Designing a minibinder against NusB

The target is the transcription antitermination protein NusB from Laribacter.

Target sequence: MKTPRRRAREFAVQGIYQWQLNALTPATIEKNLRDNEQFAKADEALFRTLLYGVLNDPVRIESAIASHFERAPEDVSPVERAVLLMAAFELTQQAETPLAVIINEAIEIAKTFGGAEGHRFVNGVLDKYAAEVRPEEFEAVRSHRRNKRPAADKPVATDKPAAAE

Starting binder sequence: MLTKEEIIQKAEKAIYSGDFFDQLEFFKLMEKKGLYTPENFKLMFRAFKGDAKAIEELLEIVRQ

Folding the sequences together gives this model.
């Protein structure tokens, strides 16, 4: 069963997608989304924070993450872009939401709404951006993962395996 | 396995309904058919925006 906060994020992604399509105002987008029977189960405050926060200046948010795309901007799908804009907003504007939660939610929504490869792209962009904007929290998360598997001769490539890319 | 006619019907629904989930369903269908490429998703999104040339081109691809 989806949590109210997951539902809020899914509606925000839908709204940001619709914004890309139709040049609707954020208020019109919200009005249309409220017609969905499931909207009452969403965390409304979080939904509004995400939708209006992103749509206040989506160009600024995209500019901040575009260097991490490793694709031409026009090759980023509208679903991928919506998820990325929302998660990038959360990483910089929602300090109370843990980094790991933001990234996990974005990846799961990308899996649900997107194609088979979209969540890998989303994960790659957000890892780089999270390291940039929350460096201490990012390092704490990486250190925690390393410490969970303290194998004596663990062949860990810090960035990638030497032979396989 | 969907017939060619069924694929056309789903494309038309995604284009003309404007519904987010109809559009996602069509994206996933195109991926399953091996047709979800950067060129095709740009074409689909132009069609979803109402670009008449894109609609014609997308339906031609689906009819092949």
């Amino acid at each position: 069963m989806k949590t109210p906060r997951r539902r809020a994020r899914e509606f925000a992604v839908q709204g940001i997608y619709q914004w890309q399509l139709n040049a609707l105002t954020p208020a019109t987008i919200e009005k249309n989304l409220r017609d969905n029977e499931q909207f009452a189960k969403a965390d409304e405050a979080l939904f509004r924070t995400l939708l209006y926060g992103v749509l206040n200046d989506p160009v600024r948010i995209e500019s901040a993450i575009a260097s991490h795309f490793e694709r031409a901007p026009e090759d980023v799908s509208p679903v991928e872009r919506a998820v990325l804009l929302m998660a990038a907003f959360e990483l910089t504007q929602q300090a109370e939401t843990p980094l790991a939660v933001i990234i996990n939610e974005a990846i799961e929504i990308a899996k649900t709404f997107g194609g088979a490869e979209g969540h890998r792209f989303v994960n790659g962009v957000l890892d780089k951006y999270a390291a940039e904007v929350r460096p201490e929290e990012f390092e704490a998360v990486r250190s925690h993962r390393r410490n969970k598997r303290p194998a004596a001769d663990k062949p860990v490539a810090t960035d990638k395996p030497a032979a396989a890319e | 396995m969907l017939t060619k006619e069924e694929i056309i019907q789903k494309a038309e629904k995604a284009i003309y309904s404007g519904d987010f989930f109809d559009q996602l369903e069509f994206f996933k269908l195109m991926e399953k058919k091996g047709l979800y490429t950067p060129e095709n998703f740009k074409l689909m999104f132009r069609a979803f925006k109402g670009d008449a040339k894109a609609i014609e081109e997308l339906l031609e691809i689906v009819r092949q």

All structures and effects on binding described here are computed by a model rather than measured.

1. What happens on mutating the binder's phenylalanine 27 to methionine, at a helix 2 position that only grazes the target's Tyr17? Result: The design ranks higher and becomes the template, the running best on which new mutations are made. Met27 lightly touches target Tyr17 and Val79, while binder Phe45 loses contact with target Gln20. These small shifts do not clearly explain the gain.

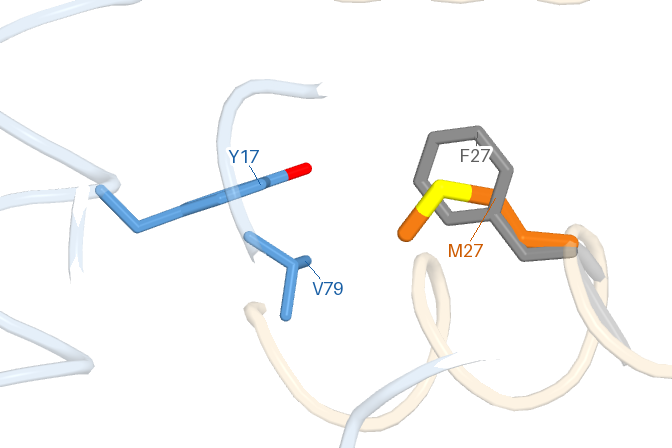
Phenylalanine 27 (gray) to methionine (orange), with target Tyr17 and Val79 in blue. Only one of the repeated predictions is pictured each time, with dashes for its possible hydrogen bonds; the description keeps to bonds found in a majority of the models.

2. The binder's Phe20, in helix 2, rests against target Gln14, Tyr17 and Phe113. How does phenylalanine 20 to glutamine fare? Result: Predicted affinity falls sharply, and the template stays. The model cannot place the binder with confidence, which suggests that a polar amide is a poor substitute for a ring among these aromatic neighbours.

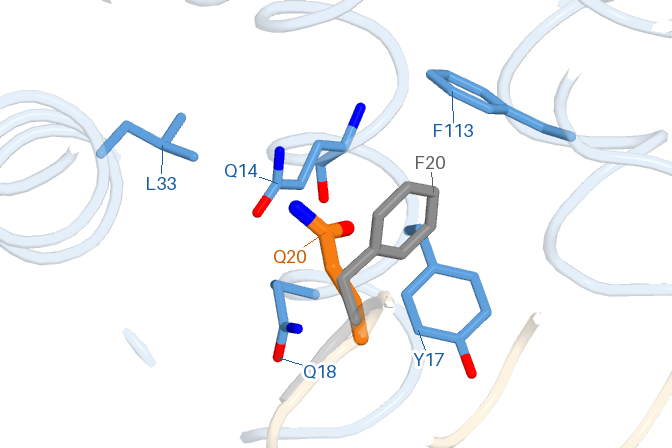
Phenylalanine 20 to glutamine, overlaid on the template's pose beside target Gln14, Tyr17 and Phe113.

3. What does leucine 24 to tyrosine do, where the binder's helix 2 meets target Phe113? Result: It brings a large predicted loss and is dropped. No reliable binding arrangement emerges, possibly because tyrosine is too bulky for the space.

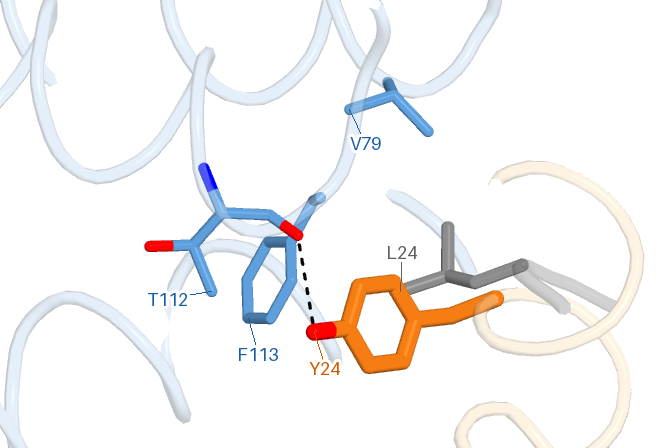
Leucine 24 to tyrosine, near target Val79, Thr112 and Phe113.

4. Binder Phe20 contacts target Gln14, Tyr17 and Phe113, and binder Gln23 hydrogen-bonds to that same tyrosine. What follows from phenylalanine 20 to valine with glutamine 23 to asparagine? Result: The pair ranks far lower and is discarded. The binder's placement is uncertain. Both side chains are shorter and may no longer reach their partners, though this step cannot separate their effects.

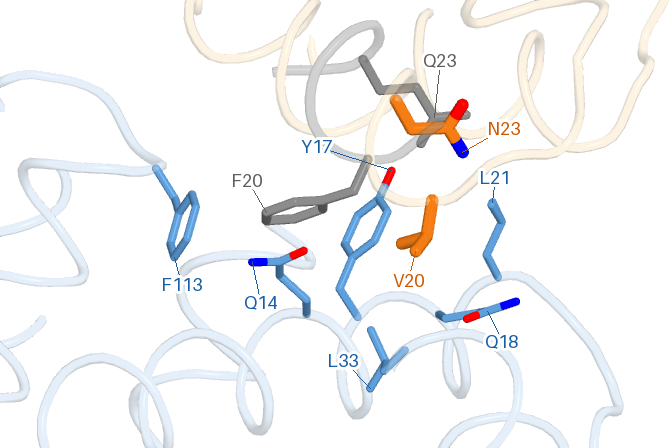
Phenylalanine 20 to valine and glutamine 23 to asparagine, with target Gln14, Tyr17 and Phe113.

5. How does the binder's contact with target Phe113 respond to leucine 24 to phenylalanine? Result: The modelled interface deteriorates greatly, so leucine stays. The ring still meets Phe113, and binder Met27 and Pro38 gain packing against target Tyr17 and Asp75, respectively. However, binder Lys28 loses its hydrogen bond to the backbone of target Thr112. As with tyrosine, a large ring here may disturb the seating of helix 2.

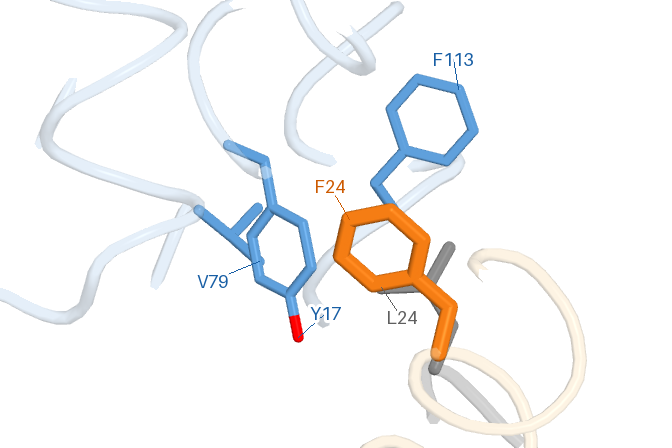
Leucine 24 to phenylalanine, beside target Tyr17, Val79 and Phe113.

6. What is the effect of glutamine 23 to arginine, replacing the binder's hydrogen-bond partner for target Tyr17? Result: The mutation is predicted to be strongly deleterious and is not kept. The model finds no dependable fit, perhaps because a long, charged side chain cannot reproduce the amide's geometry.

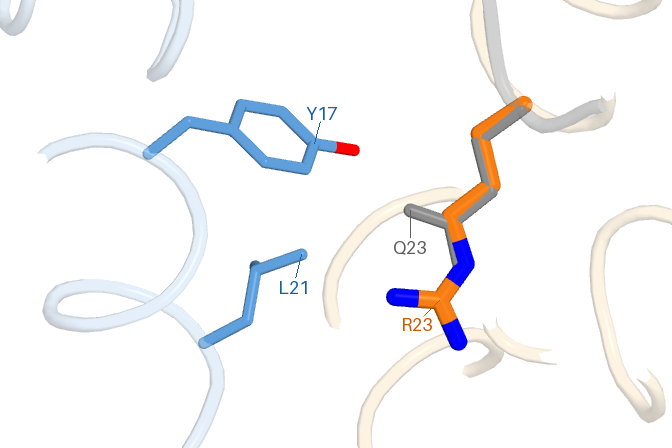
Glutamine 23 to arginine, overlaid on the template's pose near target Tyr17 and Leu21.

7. Binder Leu24 touches target Phe113, while binder Phe41, in helix 3, lies against target Asp75, Val76 and Ser77. What comes of leucine 24 to valine with phenylalanine 41 to leucine? Result: Predicted affinity rises, and both mutations enter the template. Val24 keeps the Phe113 contact, and Leu41 keeps only Ser77. Binder Phe21 and Lys28 now also reach Phe113, and Lys28 hydrogen-bonds to the backbone of target Gly114. Smaller hydrophobic side chains may let their neighbours settle closer, but neither mutation can be credited alone.

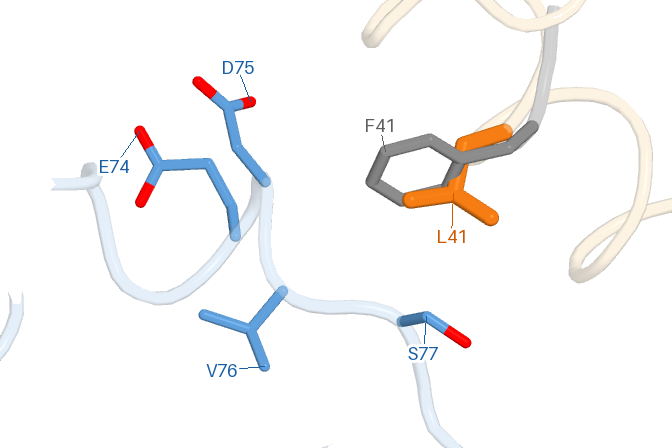
Phenylalanine 41 to leucine, with target Asp75, Val76 and Ser77.

8. Binder Gln23 both packs against and hydrogen-bonds to target Tyr17, and binder Pro38 meets target Asp75. How do glutamine 23 to threonine and proline 38 to glycine perform? Result: The design ranks far below the template, which stands. Thr23 keeps the hydrogen bond without the packing, Gly38 only brushes target Glu74 and Asp75, and binder Lys28 loses its bond to target Gly114. Reduced packing at either site could be responsible.

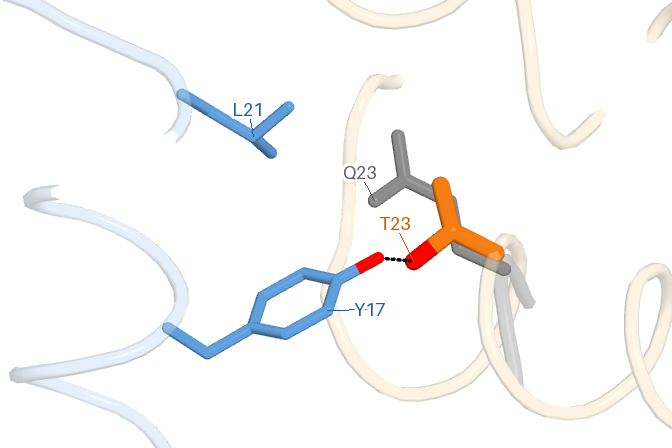
Glutamine 23 to threonine, near target Tyr17 and Leu21.

9. The binder's loop residue Tyr36 grazes target Ser77, and its Lys42 touches target Glu74 and forms a salt bridge with Asp75. What about tyrosine 36 to leucine with lysine 42 to glutamine? Result: A large predicted loss rules the pair out. Leu36 has no lasting target contact, Gln42 retains only Glu74, and the bond from binder Lys28 to target Gly114 disappears. Removing a positive charge beside acidic residues may hurt, as may altering the loop.

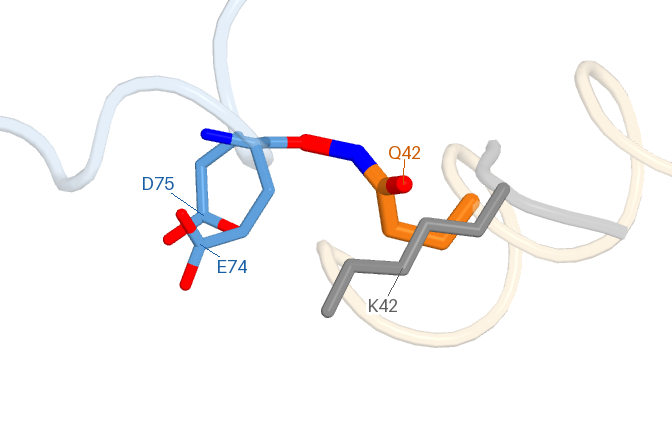
Lysine 42 to glutamine, beside target Glu74 and Asp75.

10. How does phenylalanine 20 to glutamate affect the binder where it meets target Gln14, Tyr17 and Phe113? Result: Predicted affinity falls steeply, and Phe20 is retained. The complex cannot be modelled with confidence. Burying a charge against aromatic rings is probably costly.

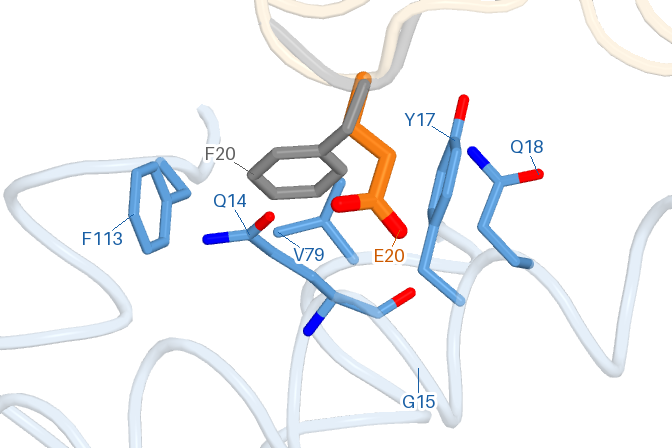
Phenylalanine 20 to glutamate, overlaid on the template's pose with target Gln14, Tyr17 and Phe113.

11. Binder Glu31 lies against target Gly115 and Ala116, hydrogen-bonding to the latter's backbone, and binder Pro38 touches target Asp75. What do glutamate 31 to lysine and proline 38 to aspartate bring? Result: Together they are predicted to be highly deleterious and are left behind. No trustworthy placement is found. Lysine cannot accept a backbone hydrogen bond, and aspartate may repel Asp75, so either could contribute.

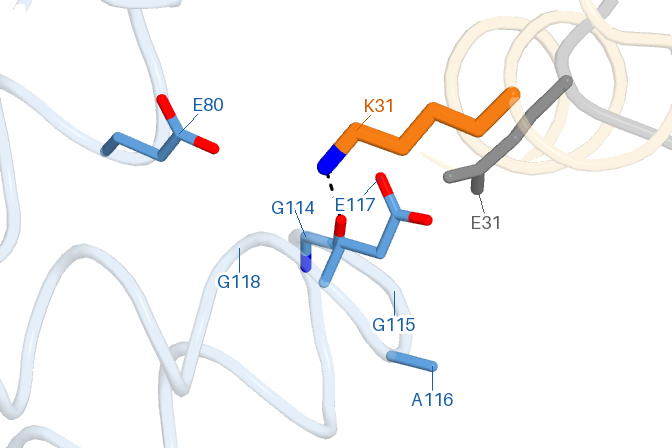
Glutamate 31 to lysine, near target Gly115, Ala116 and Glu117.

12. Binder Met27 now rests on target Tyr17, and binder Phe45, in helix 3, covers target Tyr17, Leu21 and Pro78. What happens with methionine 27 to phenylalanine and phenylalanine 45 to valine? Result: The modelled interface improves, making this the template. Phe27 contacts Tyr17 and Pro78, while Val45 keeps only Pro78. Binder Leu41 gains target Asp75, although binder Lys28 loses its bond to target Gly114. A smaller residue 45 may make room for the ring at 27, which would reconcile this outcome with step 1.

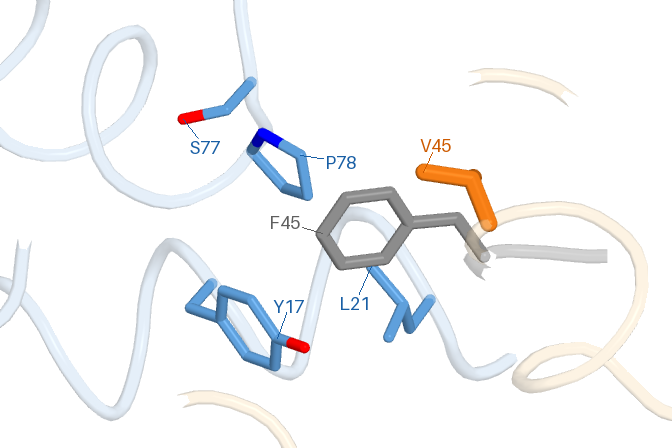
Phenylalanine 45 to valine, with target Tyr17, Leu21 and Pro78.

13. Binder Val45 sits on target Pro78, and binder Phe48 skims target Tyr17 and Leu21. How does valine 45 to threonine fare alongside phenylalanine 48 to tyrosine? Result: The variant ranks far lower and is set aside. Tyr48 packs against Leu21, but Thr45 only brushes Leu21 and Pro78, and binder Phe27 loses its packing with Tyr17 and Pro78. Added hydroxyl groups may suit this hydrophobic patch poorly.

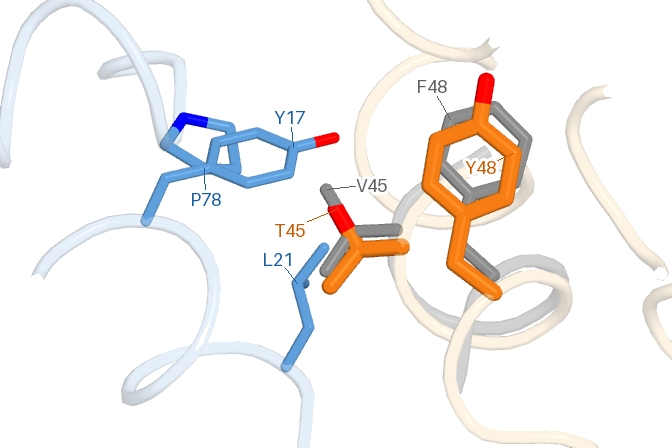
Valine 45 to threonine and phenylalanine 48 to tyrosine, beside target Tyr17, Leu21 and Pro78.

14. With binder Leu41 against target Asp75 and Ser77, and binder Phe48 grazing target Tyr17 and Leu21, what follows from leucine 41 to valine and phenylalanine 48 to valine? Result: The predicted loss is large, and the template is unchanged. Val48 meets Leu21, but Val41 loses Asp75, and binder Phe21 loses a contact with target Gln14. Valine's shorter reach or weaker preference for helices may be the cause.

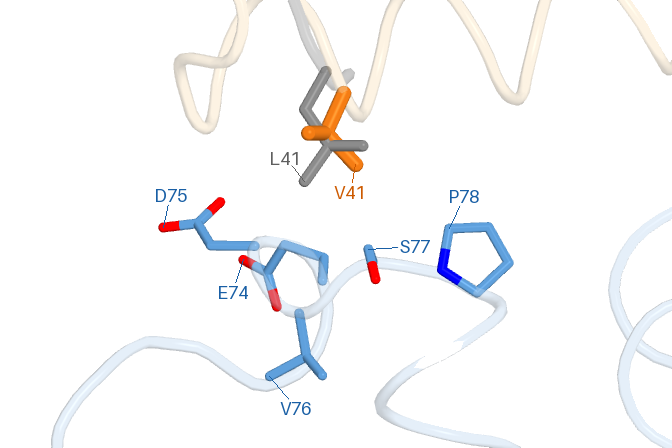
Leucine 41 to valine, near target Asp75, Val76 and Ser77.

15. Binder Phe21 touches target Gln14, and binder Glu31 engages the target loop at Gly115 and Ala116. What do phenylalanine 21 to tryptophan and glutamate 31 to aspartate do? Result: Predicted affinity falls, so neither is kept. Trp21 contacts target Phe113 instead, and binder Lys28 gains target Gly114. Asp31 preserves the backbone hydrogen bond to Ala116 but loses the loop packing, a cost the new contacts may not offset.

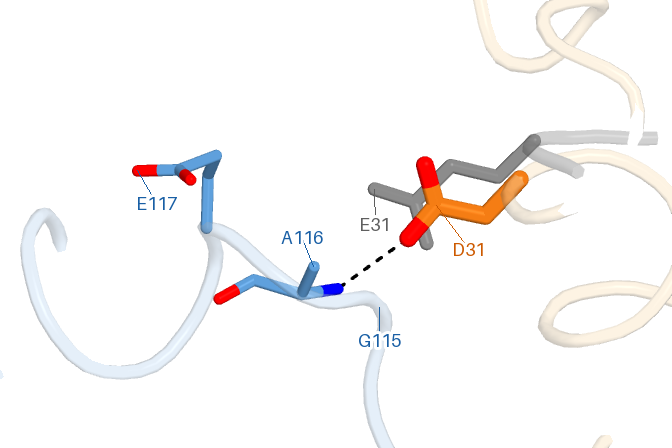
Glutamate 31 to aspartate, with target Gly115, Ala116 and Glu117.

16. What about phenylalanine 20 to serine, at the binder's contact with target Gln14, Tyr17 and Phe113? Result: It ranks far lower, and the template holds. The binder has no well-defined position, consistent with a need for a large hydrophobic side chain here.

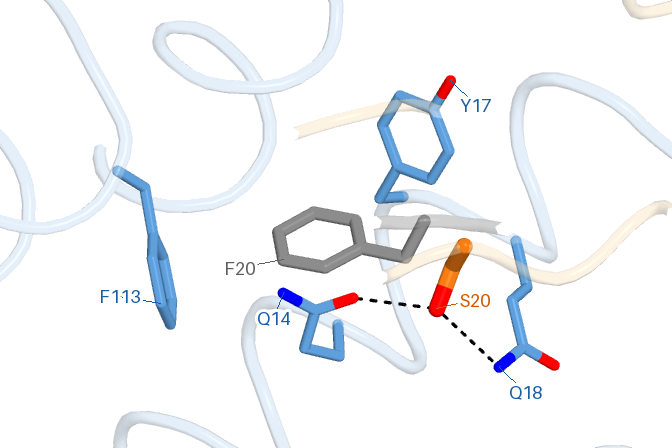
Phenylalanine 20 to serine, beside target Gln14, Tyr17 and Phe113.

17. Binder Phe27 spans target Tyr17 and Pro78, and binder Lys42 touches target Glu74. How do phenylalanine 27 to arginine and lysine 42 to tyrosine compare? Result: The modelled interface deteriorates, and both are dropped. Tyr42 keeps Glu74, while Arg27 leaves its old partners to hydrogen-bond with the backbone of target Phe113 and Gly114. Binder Lys28 and Pro38 lose their packing against target Phe113 and Asp75, respectively. The new bonds apparently do not repay the lost packing.

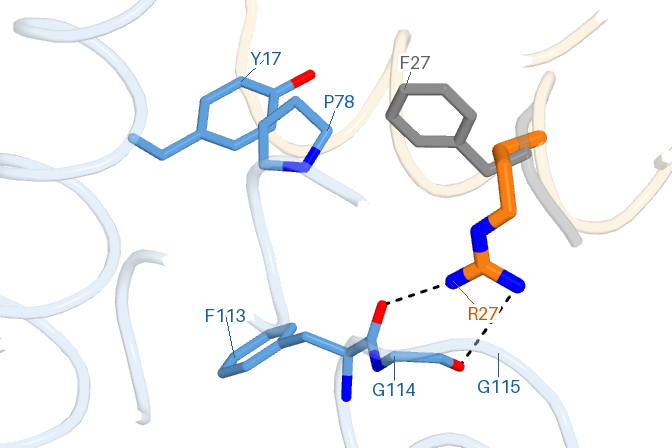
Phenylalanine 27 to arginine, with target Tyr17, Pro78, Phe113 and Gly114.

18. Binder Lys28 bonds to the backbone of target Thr112 and leans on Phe113, while binder Glu31 holds target Gly115 and Ala116. What comes of lysine 28 to phenylalanine with glutamate 31 to aspartate? Result: The pair is predicted to be deleterious and is not adopted. Phe28 touches Phe113 and Gly115, but Asp31 has no stable contact. Binder Phe21 also loses target Gln14, and binder Phe27 loses target Pro78. Giving up both backbone hydrogen bonds is a plausible cause.

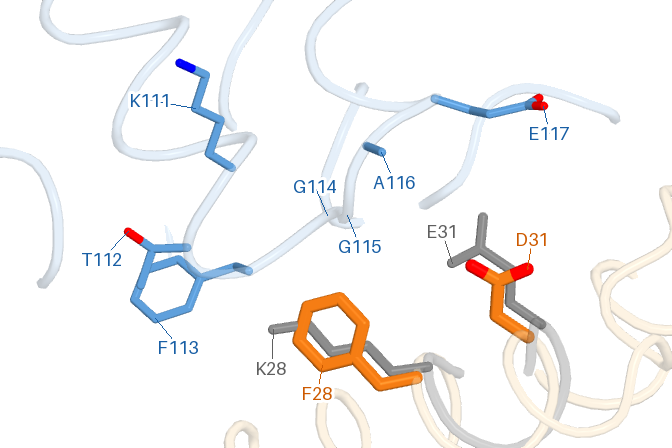
Lysine 28 to phenylalanine and glutamate 31 to aspartate, near target Thr112, Phe113, Gly115 and Ala116.

19. What does phenylalanine 48 to isoleucine do, where the binder lightly touches target Tyr17 and Leu21? Result: The design ranks lower, so Phe48 stays. Ile48 packs against Leu21, and the contacts do not explain the loss.

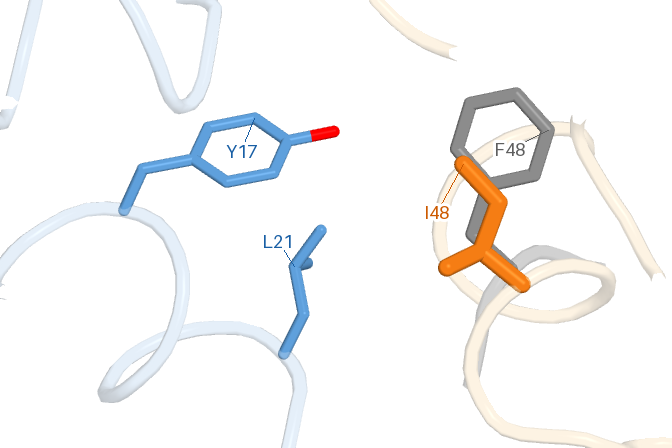
Phenylalanine 48 to isoleucine, beside target Tyr17 and Leu21.

The best design overall is the template from step 12, which ranks far higher than the start. It carries leucine 24 to valine, phenylalanine 41 to leucine and phenylalanine 45 to valine, with Phe27 restored.

Final binder sequence: MLTKEEIIQKAEKAIYSGDFFDQVEFFKLMEKKGLYTPENLKLMVRAFKGDAKAIEELLEIVRQ

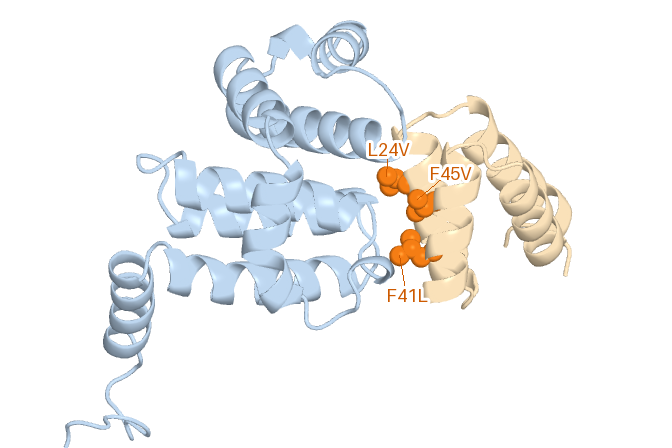
The final complex, with the target pale blue, the binder pale orange and side chains that differ from the start as orange spheres.

The predictions favor a binder whose helix 2 fits closely around target Tyr17 and Phe113. On the binder, that means phenylalanine at 20, a hydrogen-bonding glutamine at 23, a compact aliphatic residue at 24 and a hydrophobic one at 27. Binder Lys28 and Glu31 supply long polar side chains that reach the target backbone at Thr112 and Ala116. In helix 3, the favored design sets Pro38, Leu41 and Lys42 against the target's stretch from Glu74 to Ser77, places Val45 on target Pro78 and retains Phe48. The support for Leu41 comes only alongside Val24, and that for Val45 only alongside Phe27.

The predictions disfavor small or polar residues at binder position 20, aromatic rings at 24, arginine at 23 and isoleucine at 48. Less certainly, because the mutations come in pairs, they also argue against shortening Gln23, shortening Glu31 or reversing its charge, and adding polarity at 27 or 45.